# Designing a minibinder for a Flavobacteriales pyrophosphokinase

The target is 2-amino-4-hydroxy-6-hydroxymethyldihydropteridine pyrophosphokinase from Flavobacteriales.

Target sequence: MEKELNKVVLSLGSNMGKRRENLTLAYRYVEKYIGKILQSSALYENPSQGFDSKNDFINSCIAIETTYQCREVLNKIHLIEQSMGRKRTTEGYEDRIIDIDIIFYRDQIVDEDGLKVPHPKYHERDFVLIPLKELNFLTDPRERFQASN

Starting binder: QRRNRPPRSKKEAKAMLKKAKKALKKKFKEGLSEEGIEAIDEAMDILMDIYDADGDEAMEPFYEDYKDLQ

Here is the predicted structure of the unmutated complex.
Amino acid sequence: MEKELNKVVLSLGSNMGKRRENLTLAYRYVEKYIGKILQSSALYENPSQGFDSKNDFINSCIAIETTYQCREVLNKIHLIEQSMGRKRTTEGYEDRIIDIDIIFYRDQIVDEDGLKVPHPKYHERDFVLIPLKELNFLTDPRERFQASN
Amino acid sequence: QRRNRPPRSKKEAKAMLKKAKKALKKKFKEGLSEEGIEAIDEAMDILMDIYDADGDEAMEPFYEDYKDLQ
């Protein structure tokens, strides 16, 4: 009996240090610890298109398959982010090198403590929407229920 | 090559994480050195093995030490 493979869409971003290398390293960790990458978007540079952003981001989306449940994927993402998320200096500065969010997990709506999928704010962010459109991999299950509400 | 095996106990895992933290501190000015990345890779293997074996409850004792790497 074969294990079921869950289709997942992740959004990744980096705004500190060697941003392209950070994404490449994150892809490596995702494949090693979570699941195989089936598709990846182009990398998008977002140098302040938003009114509030002062940091240049590089963003992408990836489609993966995994045997893990959504909560397990989130926990592994948190470990990856923490291992990569701080740039240490002798002065103790805190930097965030990588952000990884679950955008979609299969056709599910998940609303648990500390885990909301589809990501509650992805509709508000062009740096997610633009790379996401390149994948055409999963759709938002909540949009199937948006009639006249 | 090194053993690339999970630790046999929580004490051994904690000691391995402390070594990774020490290696990180030794070489850092800005960003991660290659030695720091390798230490993080080893620590990640250990953490992922613990998580895969025993889930979230097994990870609780290590989150405090892991937060210090940040």

All structures and binding outcomes here are predictions from modelled interfaces, not measurements.

## Acidic residues on helices 2 and 3

Q: Binder D56, on helix 3, hydrogen-bonds to target N75. Is D56E predicted to bind more tightly or more loosely than the starting design?

A: More loosely, with no reliable pose. The longer side chain may fit that hydrogen bond poorly. The starting design remains the current lead, which changes only when a variant improves on it.

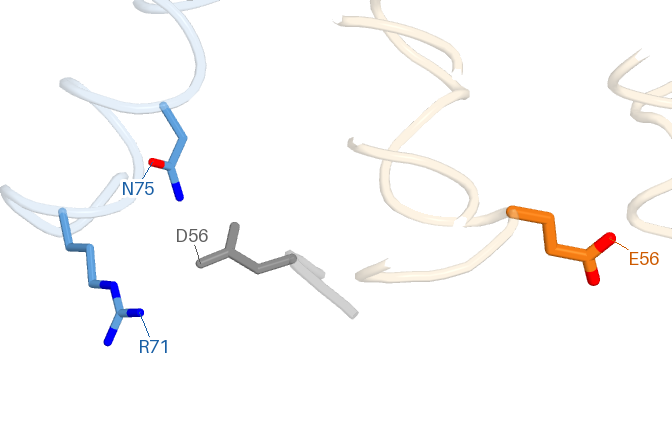
D56E near target R71 and N75, with the old side chain gray, the new one orange and target residues blue. In every panel, a dashed line is a polar contact in that particular model; the description keeps to bonds found in a majority of the models.

Q: Binder D41, on helix 2, forms a salt bridge with target R28 and a hydrogen bond with target Y29. Could D41L boost predicted affinity?

A: No, predicted binding falls and the pose is uncertain. Leucine can make neither polar bond, which probably explains the loss.

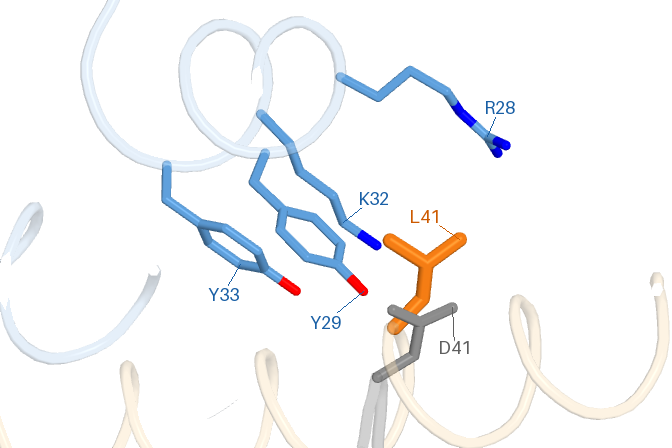
D41L with target R28, Y29, K32 and Y33.

## Helix 1 and the adjoining loop

Q: Binder K29, on helix 1, only grazes target R88. Does predicted binding go down after K29R?

A: Yes, and no dependable pose emerges. Such a faint contact does not explain why.

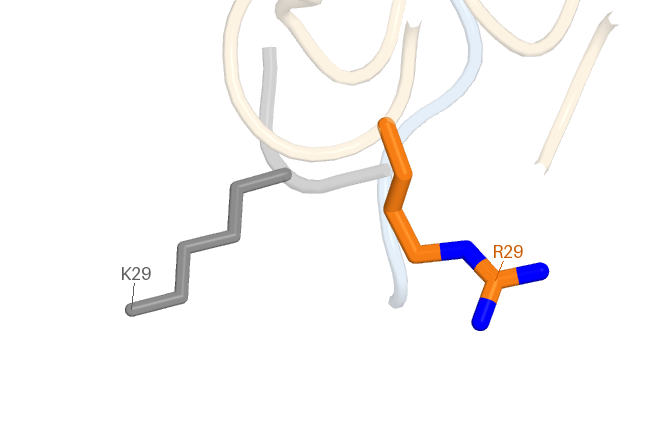
K29R, with no target residue close enough to draw.

Q: Binder E30 (helix 1), L32 (loop) and D68 (helix 3) make no lasting target contact. Where does E30D/L32V/D68S stand against the current lead?

A: Behind it in predicted binding, without a trustworthy pose. The contacts offer no explanation.

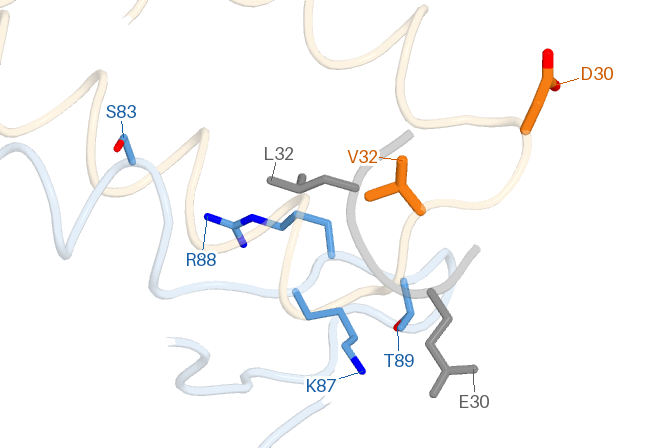
L32V and E30D with target S83, K87, R88 and T89.

## The target-facing side of helix 2

Q: Binder M44 rests against target Y33, I80 and S83. Is M44L expected to be a stronger or a weaker binder?

A: Stronger, and it becomes the current lead. L44 keeps those neighbours and adds target Y29 and L79. Branched leucine seems to fill this largely hydrophobic patch better than slender methionine.

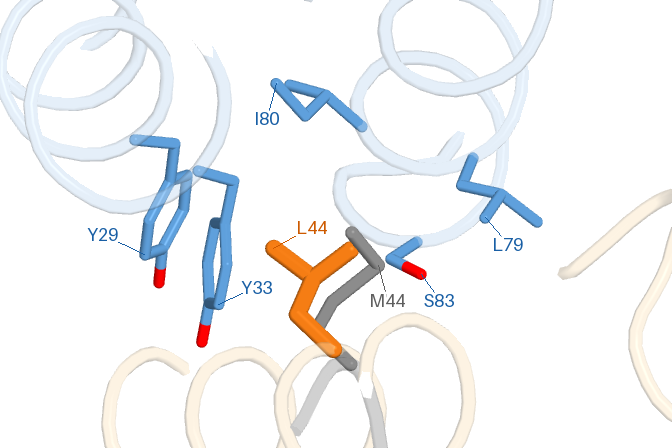
M44L with target Y29, Y33, L79, I80 and S83.

Q: Binder D41 bonds to target R28 and Y29, while loop residue L32 skims target E21, N22 and L25, and L69 on helix 3 skims target S83 and R86. Would L32I/D41M/L69H make the complex more or less stable?

A: Much less stable, by prediction, and the pose is unresolved. Losing the aspartate's bonds is a plausible cause, as with D41L, though the other edits may contribute.

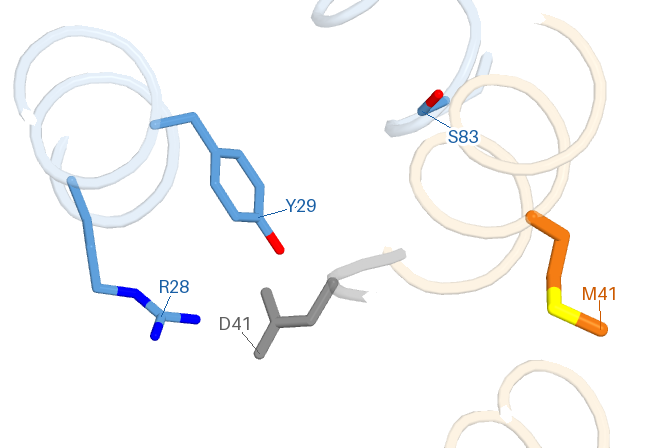
D41M with target R28, Y29 and S83.

Q: On helix 2, binder I40 touches target Y29 and S83, and D54 has no regular partner. Binder K67, on helix 3, brushes target Q82. Is I40R/D54N/K67D predicted to be tighter or looser?

A: Tighter, so all three edits enter the current lead. R40 adds target L25, D67 forms a salt bridge with target R88, and N54 stays free.

The pose also shifts. Binder L24 meets target S83, binder F28 meets target G85, and binder D52 hydrogen-bonds to target Y68. Binder D56 loses its bond to target N75, and binder Y66 leaves target S83. No single edit can be credited.

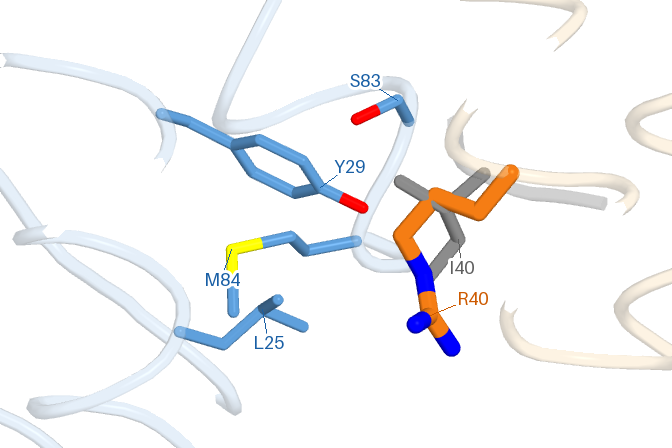
I40R with target L25, Y29, S83 and M84.

## Around target Y68 and the helix bearing L79

Q: Binder D56 now only brushes target N75. Could D56V raise predicted affinity?

A: No, binding is predicted to weaken. V56 touches N75 just as faintly, and binder D52 stops resting on target Y68. Valine's poor helix propensity might contribute, but the cause is unclear.

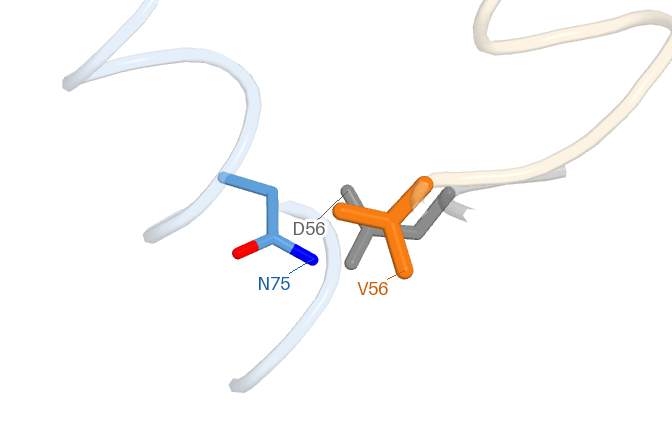
D56V with target N75.

Q: Binder D52, on helix 2, hydrogen-bonds to target Y68 and forms a salt bridge with target K76. Does D52A lower predicted binding?

A: Yes, sharply, leaving no reliable pose. Alanine can make neither bond, suggesting that this carboxylate is an anchor.

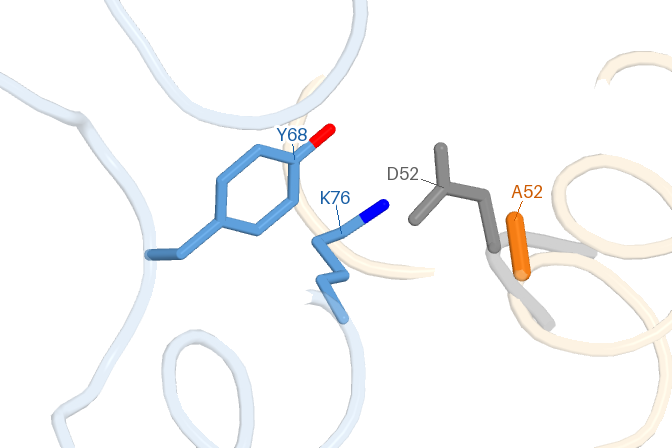
D52A with target Y68 and K76.

Q: Binder Y66, on helix 3, lies against target Q82. Where does Y66F stand in predicted binding?

A: About level with the current lead, and it is not adopted. F66 keeps the contact, so the hydroxyl appears dispensable in this design.

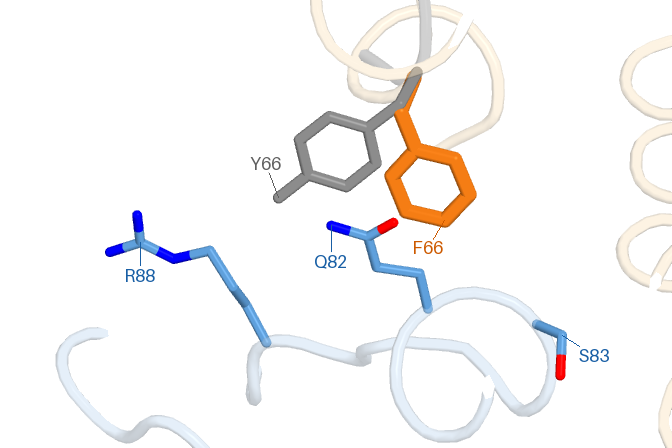
Y66F with target Q82, S83 and R88.

Q: Binder D52 links target Y68 and K76. Is D52L expected to bind more strongly or more weakly?

A: Far more weakly. L52 hardly reaches either partner. Binder D45, L47 and Y51 lose packing against target Y33, L79 and E72 respectively, although Y51 gains L79. Together with D52A, this suggests that hydrophobic bulk cannot replace the charge and hydrogen bond.

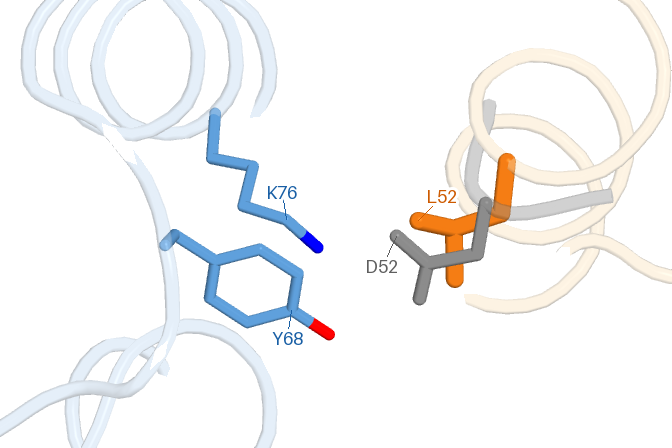
D52L with target Y68 and K76.

Q: Binder F62, on helix 3, sits against target L79. Would F62N make the modelled complex more or less stable?

A: Much less stable, with an uncertain pose. Small, polar asparagine probably covers leucine poorly, and may also weaken the binder's own core.

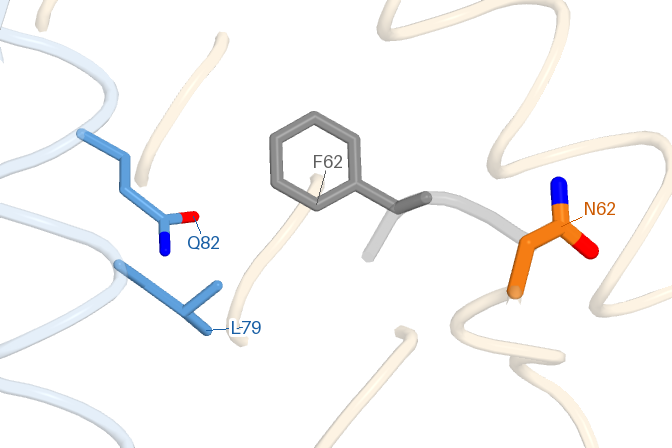
F62N with target L79 and Q82.

Q: Binder F28, on helix 1, touches target G85. On helix 2, L47 touches target L79, and Y51 lies along target E72, N75 and K76, hydrogen-bonding to N75. Is F28E/L47A/Y51L predicted to be tighter or looser?

A: Far looser, and no convincing pose forms. Removing two rings and a leucine likely costs much packing, but the individual effects cannot be separated.

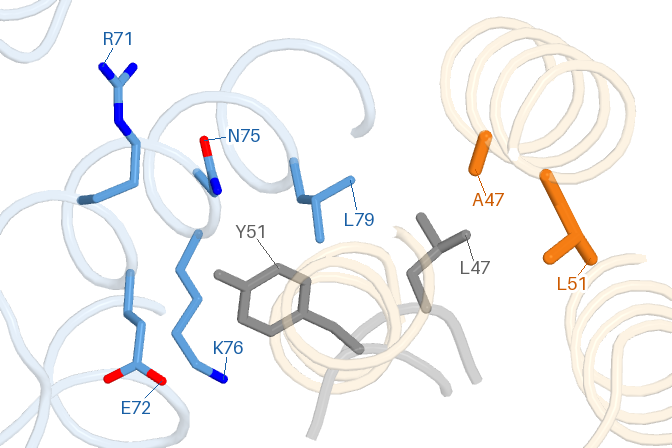
Y51L and L47A with target R71, E72, N75, K76 and L79.

Q: Binder L44 nestles among target Y29, Y33, L79 and S83. Could L44F improve modelled affinity?

A: No, predicted binding drops steeply. F44 trades target L79 for I80, and binder R40, L47 and M48 lose packing on target S83, L79 and I80 respectively. New contacts elsewhere, including binder Y51 and Y63 with target L79, do not compensate. The ring is probably too bulky for a space that suits leucine.

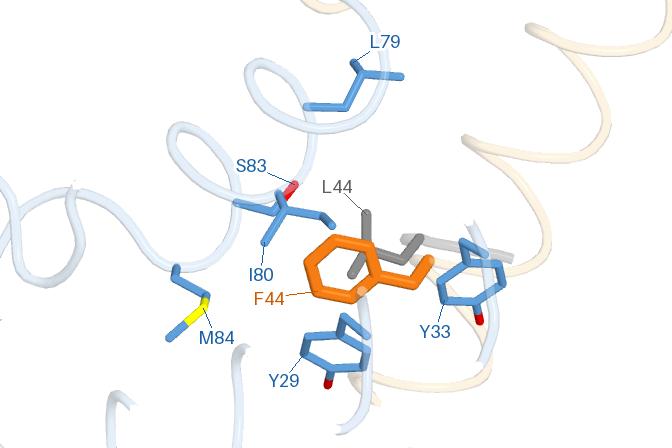
L44F with target Y29, Y33, L79, I80, S83 and M84.

## The interface rim and helix 2

Q: Binder K27, on helix 1, lightly touches target S83, M84 and G85. Does predicted binding go down with K27A?

A: No, it is predicted to rise greatly, and this variant becomes the current lead. A27 makes no persistent target contact, so no new bond explains the gain. Alanine may relieve crowding, remove a positive charge near target R86, K87 and R88, or steady the helix.

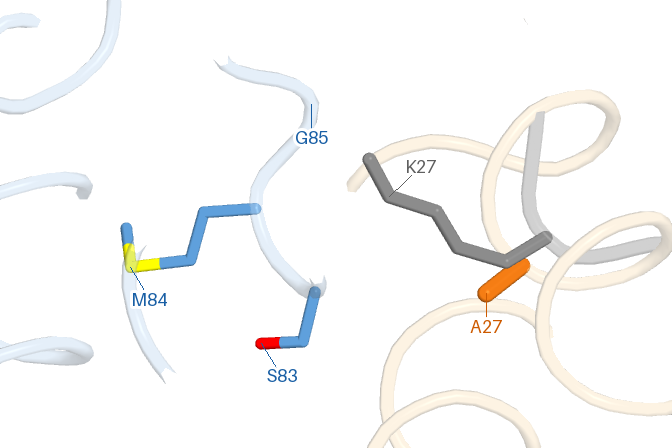
K27A with target S83, M84 and G85.

Q: Binder R3, in the N-terminal loop, bonds to target E72 and the T67 backbone and rests on Y68. Binder M48, on helix 2, touches target Y33, K76, L79 and I80, and binder F62 touches L79. Where does R3K/M48I/F62A stand?

A: Far behind the current lead in predicted binding. K3 and A62 lose hold of the target, and I48 keeps only Y33 and K76, though binder L44 gains target I80. Uncovering target L79 is a likely factor, consistent with F62N.

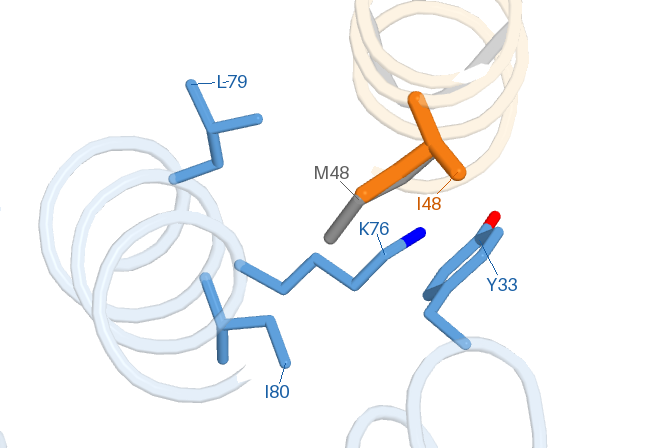
M48I with target Y33, K76, L79 and I80.

Q: Binder R40 contacts target Y29, S83 and M84, with a hydrogen bond to the S83 backbone. Binder D41 bonds to target R28 and Y29, and binder D56 grazes target N75. Is R40A/D41F/D56W a stronger or a weaker binder in the model?

A: Weaker. A40 scarcely reaches the target. F41 spreads over target R28, Y29, K32 and Y33, with a backbone hydrogen bond to Y33. W56 covers target N75 and L79, while binder M59 and F62 lose L79. The new aromatic packing apparently fails to repay the lost bonds and contacts.

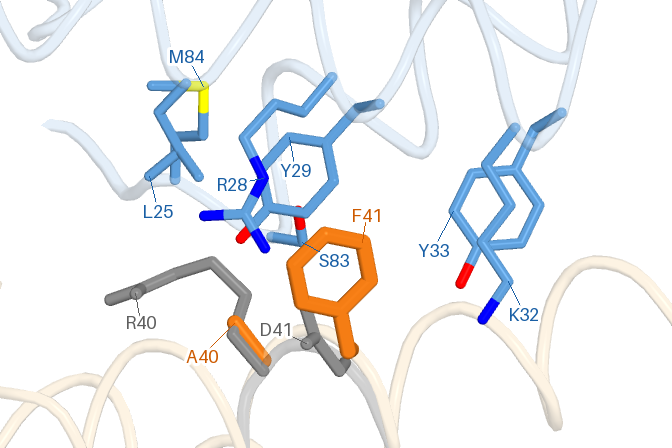
D41F and R40A with target L25, R28, Y29, K32, Y33, S83 and M84.

Q: Binder R3 engages target T67, Y68 and E72. Would R3G make the complex more or less stable?

A: About equally stable, by prediction, and the edit is not kept. G3 loses all those contacts, so they seem to add little, perhaps because the loop is flexible. This also points to M48I or F62A as the likelier problem in R3K/M48I/F62A.

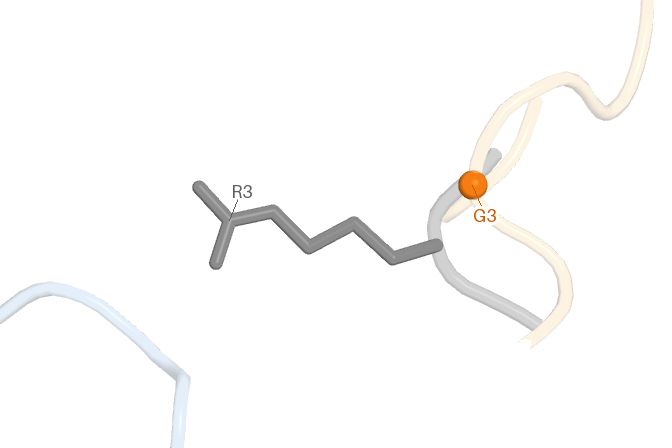
R3G, with no target residue near enough to draw.

Q: Binder L24, on helix 1, leans on target S83. Is L24F predicted to be tighter or looser?

A: Much looser. F24 still touches S83, but binder Y66 loses a hydrogen bond to the backbone of target R86. The larger ring may disturb how the binder's helices sit against the target.

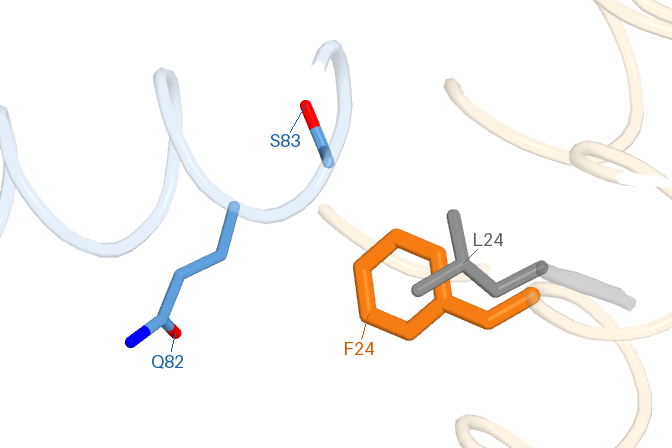
L24F with target Q82 and S83.

## What this target wants from a binder

The best design carries K27A/I40R/M44L/D54N/K67D. It has a confidently modelled interface and is predicted to bind far better than the starting design.

Final binder: QRRNRPPRSKKEAKAMLKKAKKALKKAFKEGLSEEGIEARDEALDILMDIYDANGDEAMEPFYEDYDDLQ

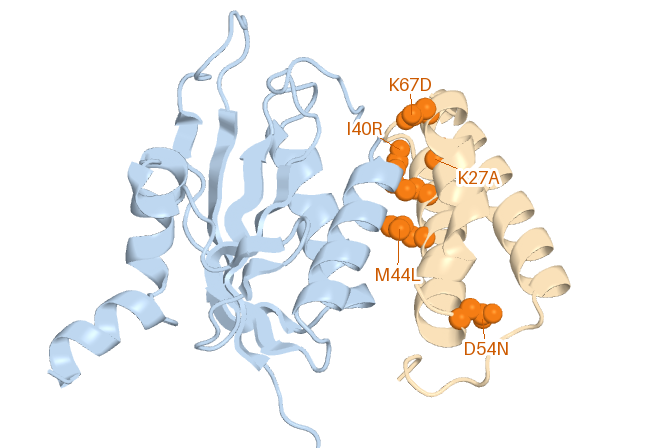
The final complex, with the target pale blue, the binder pale orange and side chains that differ from the start as orange spheres.

The predictions favor a closely fitted hydrophobic centre over target Y29, Y33, L79 and I80. Binder position 44 prefers leucine to methionine or phenylalanine, and position 62 favors phenylalanine over a small polar residue. Binder M48, Y51 and M59 extend this surface, though none is tested alone.

Around that centre, the predictions favor acids facing the target's basic residues: binder D41 with target R28 and Y29, and binder D52 with target K76 and Y68. Binder D45 makes a similar, untested pairing with target K32. Near target S83 to G85, they favor alanine at binder position 27 and leucine at 24. Binder R40 also fits there, but its benefit is never isolated.

The edits to avoid are hydrophobic replacements at binder positions 41 and 52, phenylalanine at 24 or 44, and shrinking F62. Even the peripheral binder residues D56 and K29 fare better unchanged. Binder R3 and the hydroxyl of Y66 appear to matter little, so a contact seen in a model need not add predicted affinity.